# Designing a minibinder for a FAS1-like dehydratase domain

The target is a FAS1-like dehydratase domain-containing protein from Bacillales, possibly a single domain of it. The site combines a β-strand with neighbouring helices and loops.

Target sequence: MEQEFHYAPFVVEAGKIREFALAIGLRNPVYFNKEAAVDAGYRDIPAPPTYTTVIDFWNERDFYQLFAVWGLDPNDILHGEQSFEYEQDIISGDVISAKAVLTDRFDKKDKRFYLIETTYRNQDHEVVCIGRATLIERREQHGAEIAGHRKTSTRAD

Starting 64-residue binder: MKLKILKIKILSDPPLKDIEIYKAAAQAIAAAAAELEYKKDGVREITLKKKGNKYKIIEVKVEN

Predicted complex (target, then binder):
């Protein structure tokens, strides 16, 4: 059960950071203005916390393709918990490579749990963030019987 | 960045039935978390709950 998924390399762009910040209501000037970011001690405009969600969901090869490759049906999946461990800032101009690994899969009652660890690395191959997600799949039994037909039960001996 | 660990609990989240709706929900979750996390160091744990068509922060824990 060693499944990996590689997101597409993602170029962190100041314009996208500004749009994300506006969309989510951030007001700190560091997200909008390079001079403000430099005055605050950043090399350039930083990505806000949780910007990795943009990498996961608004990428050329994204979280939905992860479902397709891993054979998961998004209609049956709930997002349980998410954590991010930050190692370095993500800065405008960085190119982020992300790899998701299925670290555990187990069944509990009528649910299947998927533990996913995603490692985000910059262009220098340094870890900038580690994301951990719990996905919960409701295991649906095929409870619908074929109505009105004789059921054939044959075993080869 | 002074934030080290951000944990997000999601209560009453809809299934991933429509990827576009899920992208919108993920963006709303990110917005709520990021606004709170910018201003403080350390570990943050944020609990989000779906209320109607929106996600709301119902609890924030801070560990220094």
């Amino acid at each position: 059960m060693e499944q990996e998924f590689h997101y597409a390399p993602f170029v962190v762009e100041a314009g996208k950071i500004r749009e994300f910040a506006l969309a989510i209501g951030l007001r700190n000037p560091v997200y909008f203005n390079k001079e403000a970011a430099v005055d605050a001690g950043y090399r350039d405009i930083p990505a806000p916390p949780t910007y990795t969600t943009v990498i996961d969901f608004w990428n050329e090869r994204d979280f939905y393709q992860l479902f397709a490759v891993w054979g998961l049906d998004p209609n049956d999946i709930l997002h349980g918990e998410q954590s991010f461990e930050y190692e370095q800032d993500i800065i405008s101009g960085d190119v982020i490579s992300a790899k998701a690994v299925l670290t555990d899969r187990f069944d509990k009652k009528d649910k299947r749990f998927y533990l996913i660890e995603t490692t985000y690395r910059n262009q220098d191959h340094e870890v900038v963030c580690i994301g951990r997600a719990t996905l919960i799949e409701r295991r649906e039994q095929h409870g619908a019987e074929i109505a009105g037909h004789r059921k054939t039960s044959t075993r080869a001996d | 960045m002074k934030l080290k660990i951000l944990k997000i609990k999601i209560l009453s989240d809809p299934p991933l039935k429509d990827i576009e709706i899920y992208k919108a929900a993920a963006q709303a979750i990110a917005a709520a978390a990021a606004e709170l996390e910018y201003k403080k160091d350390g570990v943050r744990e944020i609990t989000l709950k779906k209320k109607g068509n929106k996600y709301k922060i119902i609890e924030v824990k801070v560990e220094n």

All structures and outcomes here come from computation, not measurement, and real binding may differ. Each mutant is made from the running best and compared with it. At the outset, the binder has no reliably modelled position on the target.

## The binder's loops, strand and helix

What does I19L do to the binder's affinity?

Prediction: Nothing meaningful. This binder loop residue stays hydrophobic, and neither version docks convincingly. The start remains the running best.

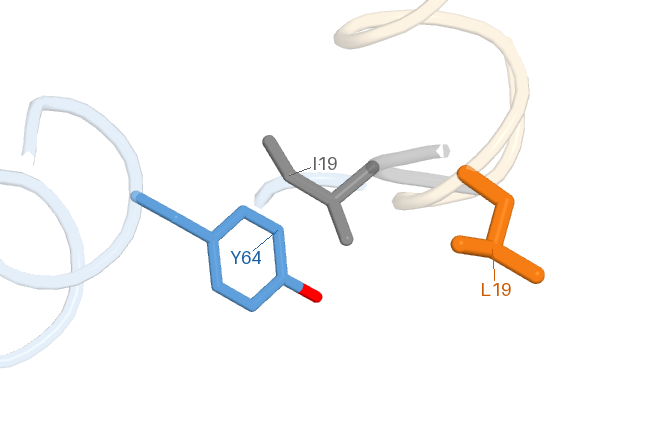
I19L near target Tyr64, with the old side chain gray, the new one orange and target residues blue. Dashes in these pictures mark polar contacts in a single prediction; the text follows the consensus of the predictions, so the two can differ.

Is L6G+D13E+A26G a stronger binder than the running best?

Prediction: No, weaker. There are no trustworthy contacts to compare. Glycines in the binder's strand and helix may loosen its fold, but no single mutation can be blamed.

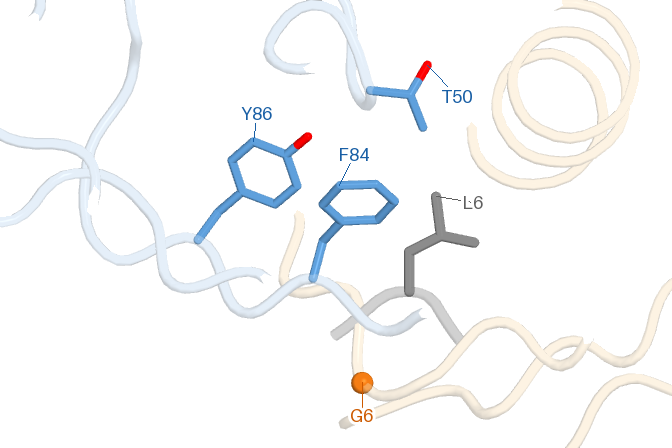
L6G with target Thr50, Phe84 and Tyr86.

Could K4L boost binding?

Prediction: No, binding likely stays level. Removing this charge just before the binder's strand leaves its placement uncertain.

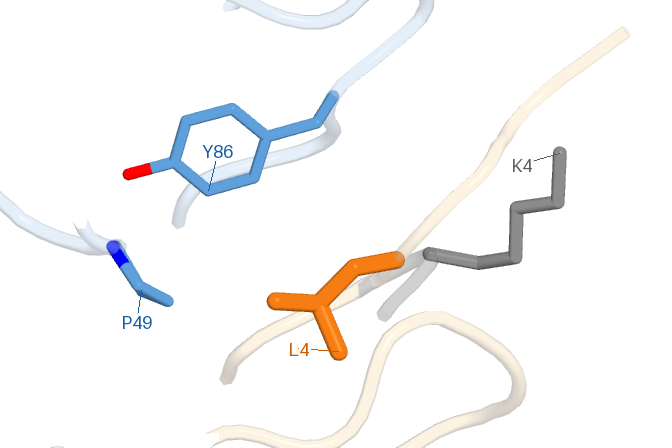
K4L with target Pro49 and Tyr86.

Before I5L is ordered, does it hurt binding?

Prediction: No, it is essentially neutral. Exchanging hydrophobic isomers in the binder's strand still gives no definite complex.

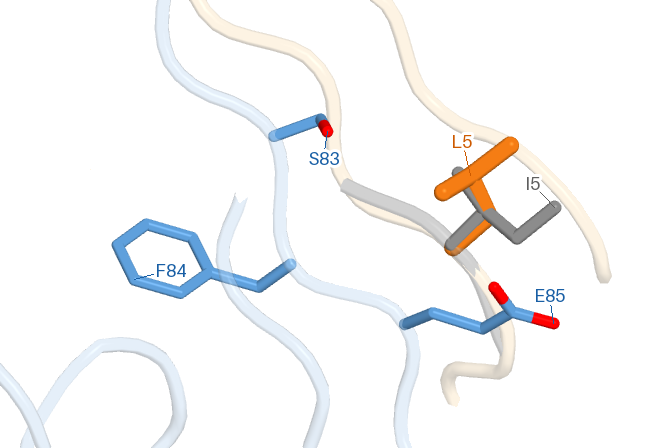
I5L with target Ser83, Phe84 and Glu85.

Does Y22V+A31F+L36V leave binding unchanged?

Prediction: No, binding goes up, and a credible complex appears. On the binder's helix, Val22 rests against target Phe63, Phe31 covers target Ala23 and Ile24, and Val36 grazes target Pro49. The new shapes plausibly suit this nonpolar surface, though their contributions cannot be separated. This mutant becomes the running best.

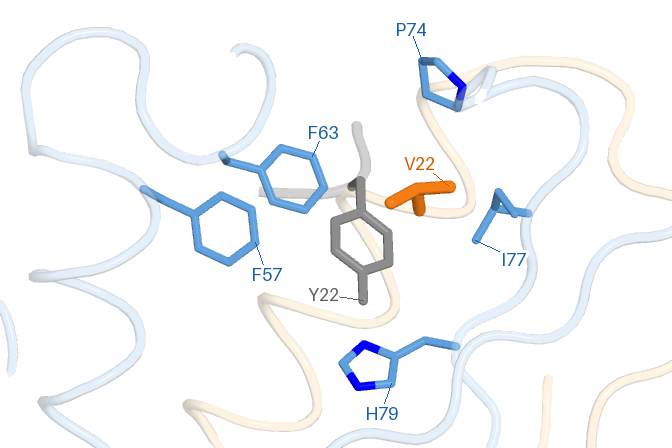
Y22V with target Phe57, Phe63, Pro74, Ile77 and His79.

## The paired strands and the helix beside them

Is K7R a good or bad idea for binding?

Prediction: Bad; binding drops. Binder Lys7 only brushes target Gln82 and Ser83, yet with arginine the docking becomes unreliable. Keeping the charge is apparently not enough, and these light contacts do not explain why.

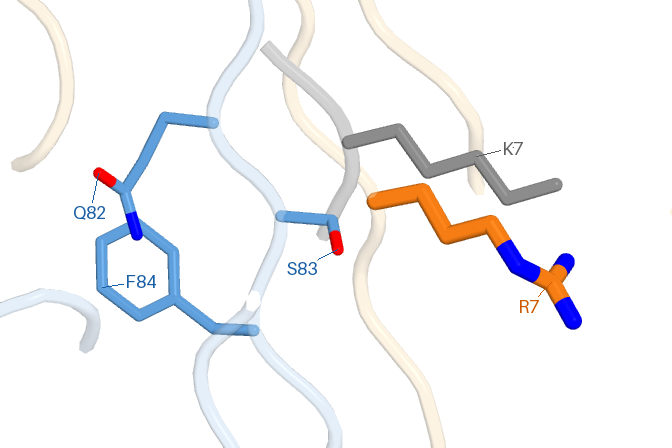
K7R with target Gln82, Ser83 and Phe84.

What does I8L do to affinity?

Prediction: Lowers it sharply. Binder Ile8 lies against target Gln82, and their backbones hydrogen-bond. The mutant has no dependable placement. Isoleucine branches at its β-carbon, which favors strand geometry and may support this pairing.

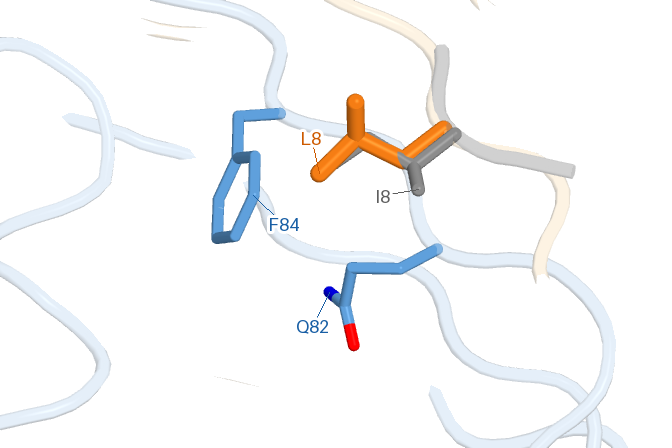
I8L with target Gln82 and Phe84.

Is K23R a stronger binder than the running best?

Prediction: No, equivalent. Arginine on the binder's helix meets target Tyr64 more fully than lysine does, while binder Val22 and Val36 gain packing on target Phe57 and Pro49, respectively. Extra contact need not bring a benefit, and Lys23 stays.

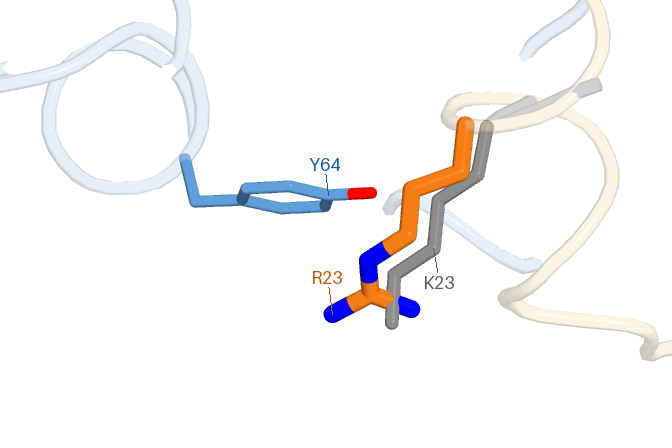
K23R with target Tyr64.

Could K9I+A34V boost binding?

Prediction: Yes, it likely does. Binder Ile9, like the lysine before it, only skims target Gly80 and Glu81. Binder Val34 adds target Gly25 to light contacts with Ile24 and Leu26, and binder Ala33 now settles against that leucine. A steadier strand or a snugger helix could be responsible. Both mutations enter the running best.

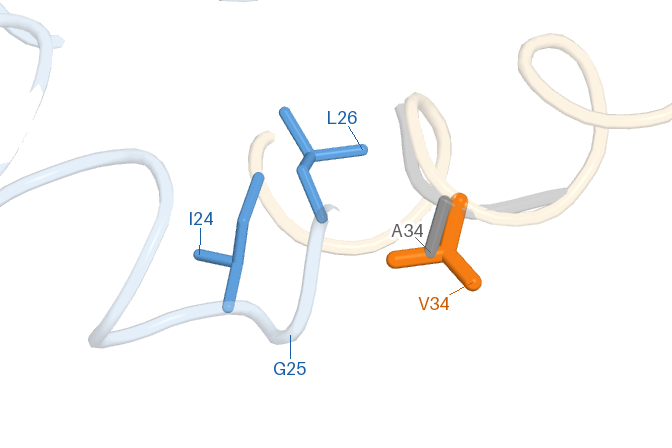
A34V with target Ile24, Gly25 and Leu26.

Before K7I is ordered, does it hurt binding?

Prediction: Yes, binding suffers greatly. Binder Lys7 now packs against target Ser83, whereas the isoleucine mutant finds no clear position. Since arginine also fares poorly, this polar spot may need lysine's slim, flexible shape as well as its charge.

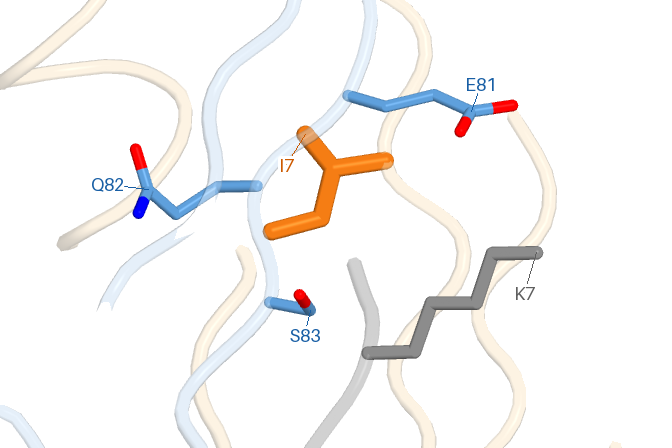
K7I laid onto the earlier design's pose, with target Glu81, Gln82 and Ser83.

Does E37V leave binding unchanged?

Prediction: No, binding goes down. Glu37, on the binder's helix, contacts target Leu26 and Asn28 and hydrogen-bonds to the backbone of Arg27 and Asn28. Valine's side chain cannot accept hydrogen bonds, which probably explains why the docking turns uncertain.

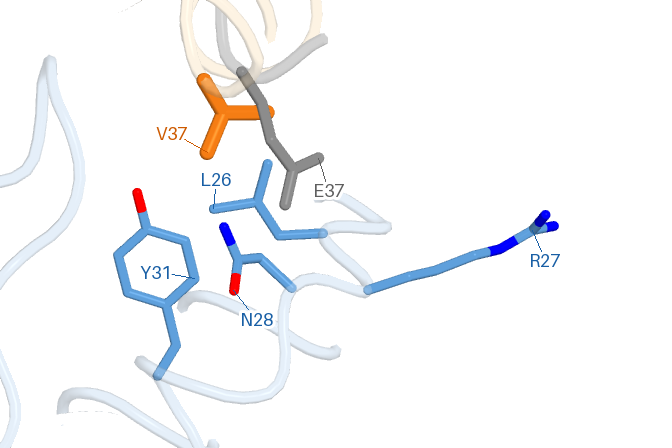
E37V with target Leu26, Arg27, Asn28 and Tyr31.

Is I5K a good or bad idea for binding?

Prediction: Good; affinity rises. Both side chains lie against target Glu85, but lysine offers a complementary charge, although no salt bridge is modelled. Binder Met1 gains contacts with target Tyr86 and Asp89, and binder Ala30 with target Thr53, while binder Leu6 loses its packing on Tyr86. Lys5 joins the running best.

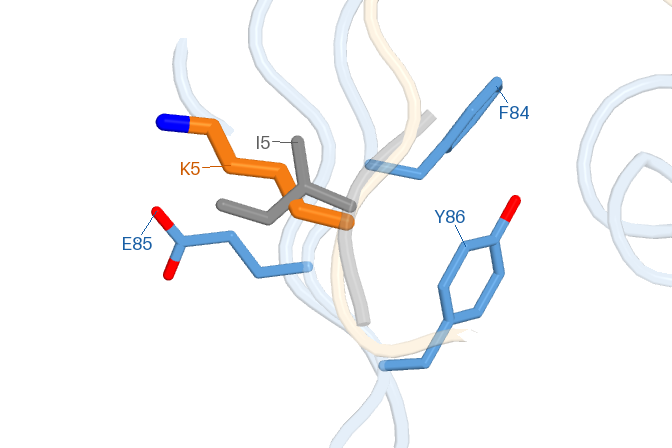
I5K with target Phe84, Glu85 and Tyr86.

## The binder's loops and the hydrophobic patches

What does I19F+A32S+V34F do to affinity?

Prediction: Lowers it greatly, leaving no believable complex. Beforehand, binder Ile19 packs against target Tyr64 and Pro74, with a backbone hydrogen bond to Asn75. Binder Ala32 grazes target Thr50, and binder Val34 sits on target Ile24 and Leu26. Either phenylalanine could crowd its site, but the serine could also contribute.

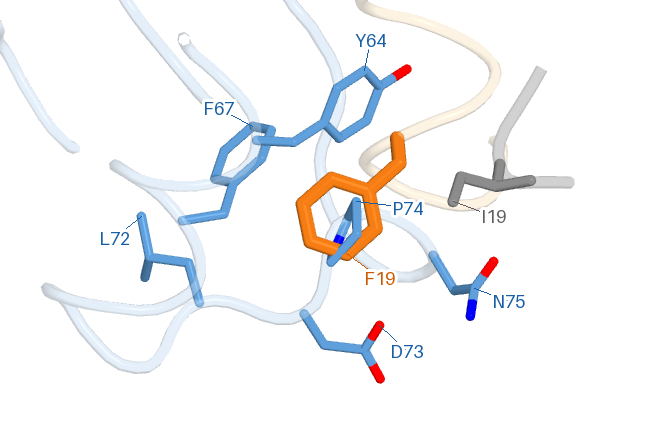
I19F laid onto the earlier design's pose, with target Tyr64, Phe67, Pro74 and Asn75.

Is L16D+K17L+V34S a stronger binder than the running best?

Prediction: No, far weaker, with no reliable docking. In the running best, binder Leu16 leans on target Arg138 and binder Lys17 brushes target Asn75. The mutant rearranges this loop's charges and replaces Val34 with a polar residue at a hydrophobic patch. Any of the three changes might be responsible.

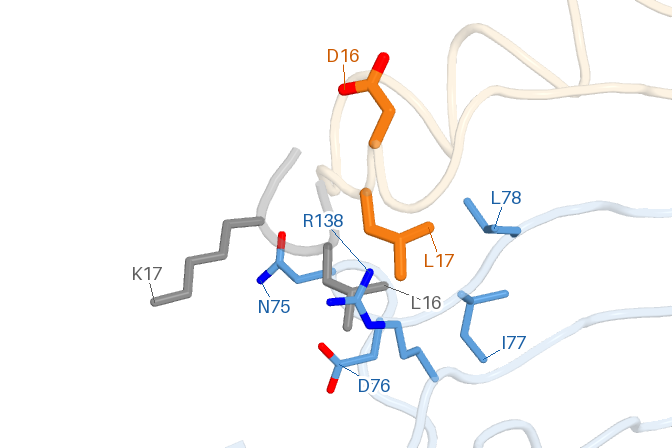
L16D+K17L laid onto the earlier design's pose, with target Asn75, Asp76, Leu78 and Arg138.

Could L3S boost binding?

Prediction: No, it likely reduces binding considerably. Binder Leu3 packs against target Pro49 and Tyr86, whereas serine merely skims Tyr86 and Glu87. Binder Met1 also loses Pro49. Binder Glu37 trades a hydrogen bond to target Arg27's backbone for new ones to Asn28 and Tyr31, apparently too little to offset the lost hydrophobic contact.

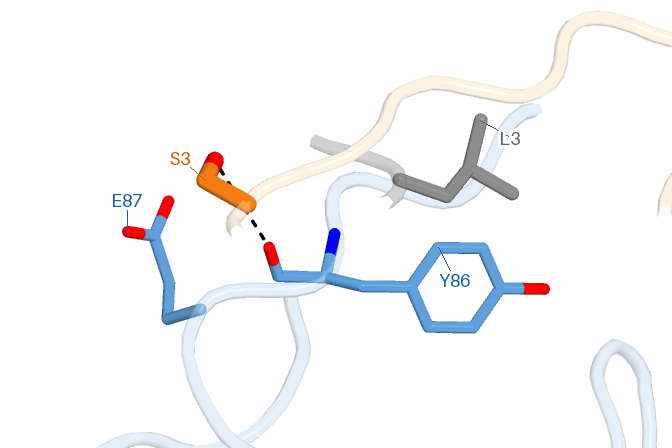
L3S with target Tyr86 and Glu87, the old binder laid onto the new pose.

## Along the target's strand and its preceding loop

Before L6V is ordered, does it hurt binding?

Prediction: Yes, severely. Binder Val6 keeps leucine's backbone pairing with target Phe84 and even adds packing on Tyr86. However, binder Met1 loses target Pro49 and Tyr86, and binder Lys7 loses target Ser83. The shorter side chain may shift this whole segment, so β-branching does not suit every strand position.

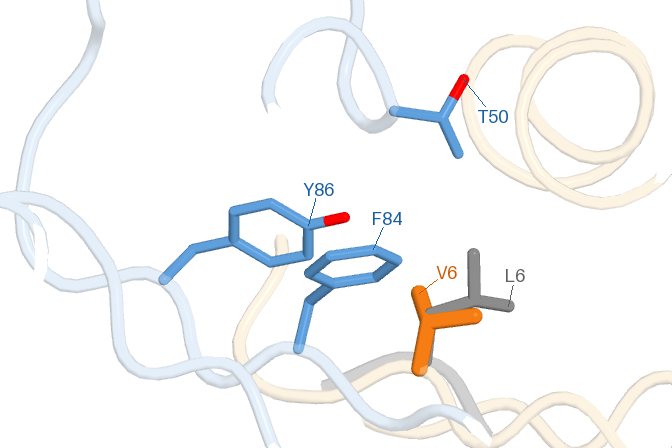
L6V with target Thr50, Phe84 and Tyr86.

Does K5L leave binding unchanged?

Prediction: No, binding goes down. Leucine still touches target Glu85. Binder Pro15 gains target Leu78, while binder Ala30 loses target Thr53. Lysine now outperforms both isoleucine and leucine here, suggesting that positive charge beside the glutamate matters.

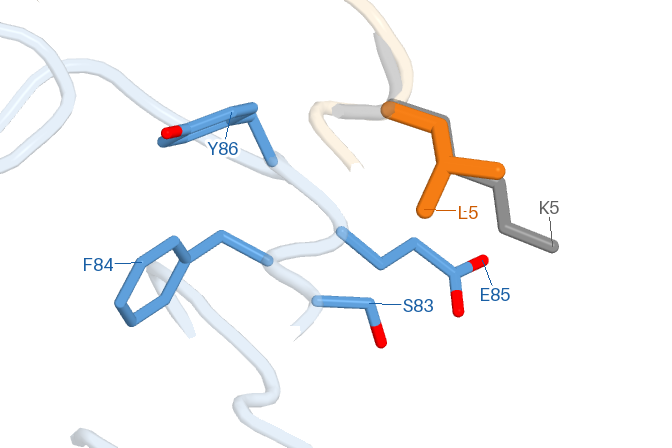
K5L with target Ser83, Phe84, Glu85 and Tyr86.

Is I10L a good or bad idea for binding?

Prediction: Good; affinity rises. Binder Leu10 retains isoleucine's packing on target His79 and Gly80 and its backbone bond to Gly80, and also reaches Glu81. Binder Lys17 gains a salt bridge with target Asp76, and binder Ile21 meets target Leu78. Leucine's shape may seat the strand's end and the following loop better. It is carried into the running best.

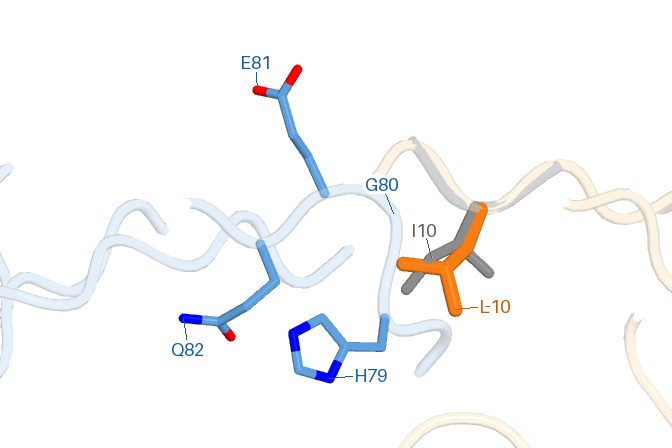
I10L with target His79, Gly80, Glu81 and Gln82.

What does I19K do to affinity?

Prediction: Raises it. Binder Ile19 makes a backbone hydrogen bond to target Asn75, which lysine hardly touches, so direct contact does not explain the gain. The binder's loop may instead be resettling: Pro14 gains packing on target Lys111 and a backbone hydrogen bond to Arg138, and Pro15 meets target Ile77. Binder Leu10 and Ile21 lose their recent contacts with target Glu81 and Leu78. Lys19 is kept.

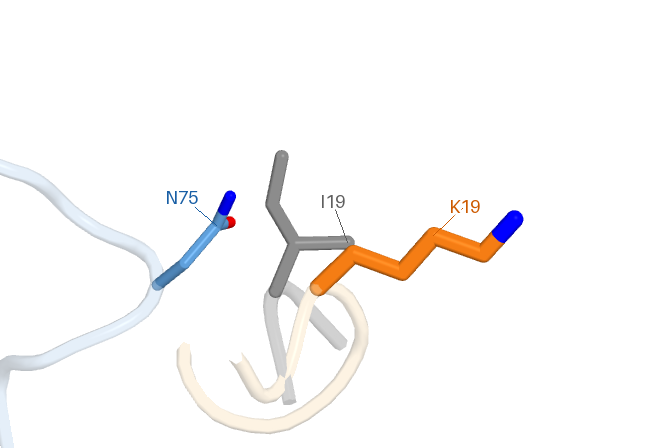
I19K with target Asn75.

## The whole interface

The best design carries I5K+K9I+I10L+I19K+Y22V+A31F+A34V+L36V. It is predicted to bind far better than the start, with a confidently modelled interface.

Final sequence: MKLKKLKIILLSDPPLKDKEIVKAAAQAIAFAAVEVEYKKDGVREITLKKKGNKYKIIEVKVEN

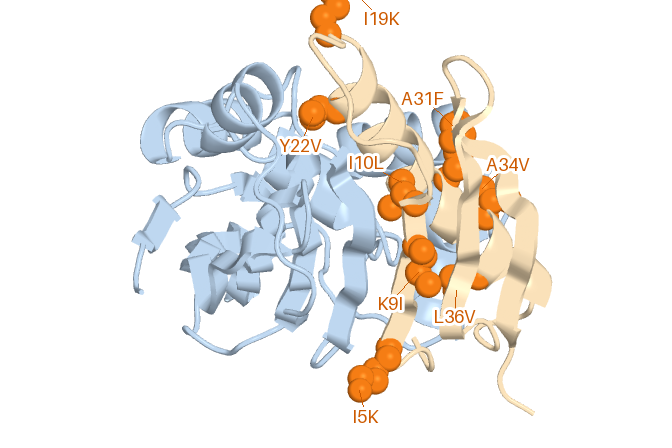
The final complex, with the target pale blue, the binder pale orange and side chains that differ from the start as orange spheres.

The predictions favor a binder that extends the target's sheet. Binder Lys4, Leu6, Ile8 and Leu10 pair through their backbones with target Tyr86, Phe84, Gln82 and Gly80, respectively. Shape matters, with leucine preferred at 6 and 10 and isoleucine at 8. Binder Lys5 and Lys7 meet the acidic target residues Glu85 and Glu81, the latter through a salt bridge. Binder Met1 and Leu3 supply hydrophobic cover for target Pro49 and Tyr86.

The favored helix presents a mostly nonpolar face. Binder Val22 sits among target Phe57, Tyr64, Phe67 and Pro74, and binder Ile29 against target Thr53, His79, Gln82 and Phe84. Binder Phe31 and Val34 cover target Ile24, though neither is tested alone. Binder Glu37 provides a hydrogen-bond acceptor for the backbone of target Arg27 and Asn28. The binder's connecting loop, with lysine preferred at 19, holds target Asn75, Asp76 and Arg138 through backbone hydrogen bonds.

The predictions disfavor a small polar residue at binder position 3, aliphatic replacements for Lys5, Lys7 or Glu37, and even the conservative mutations L6V, K7R and I8L.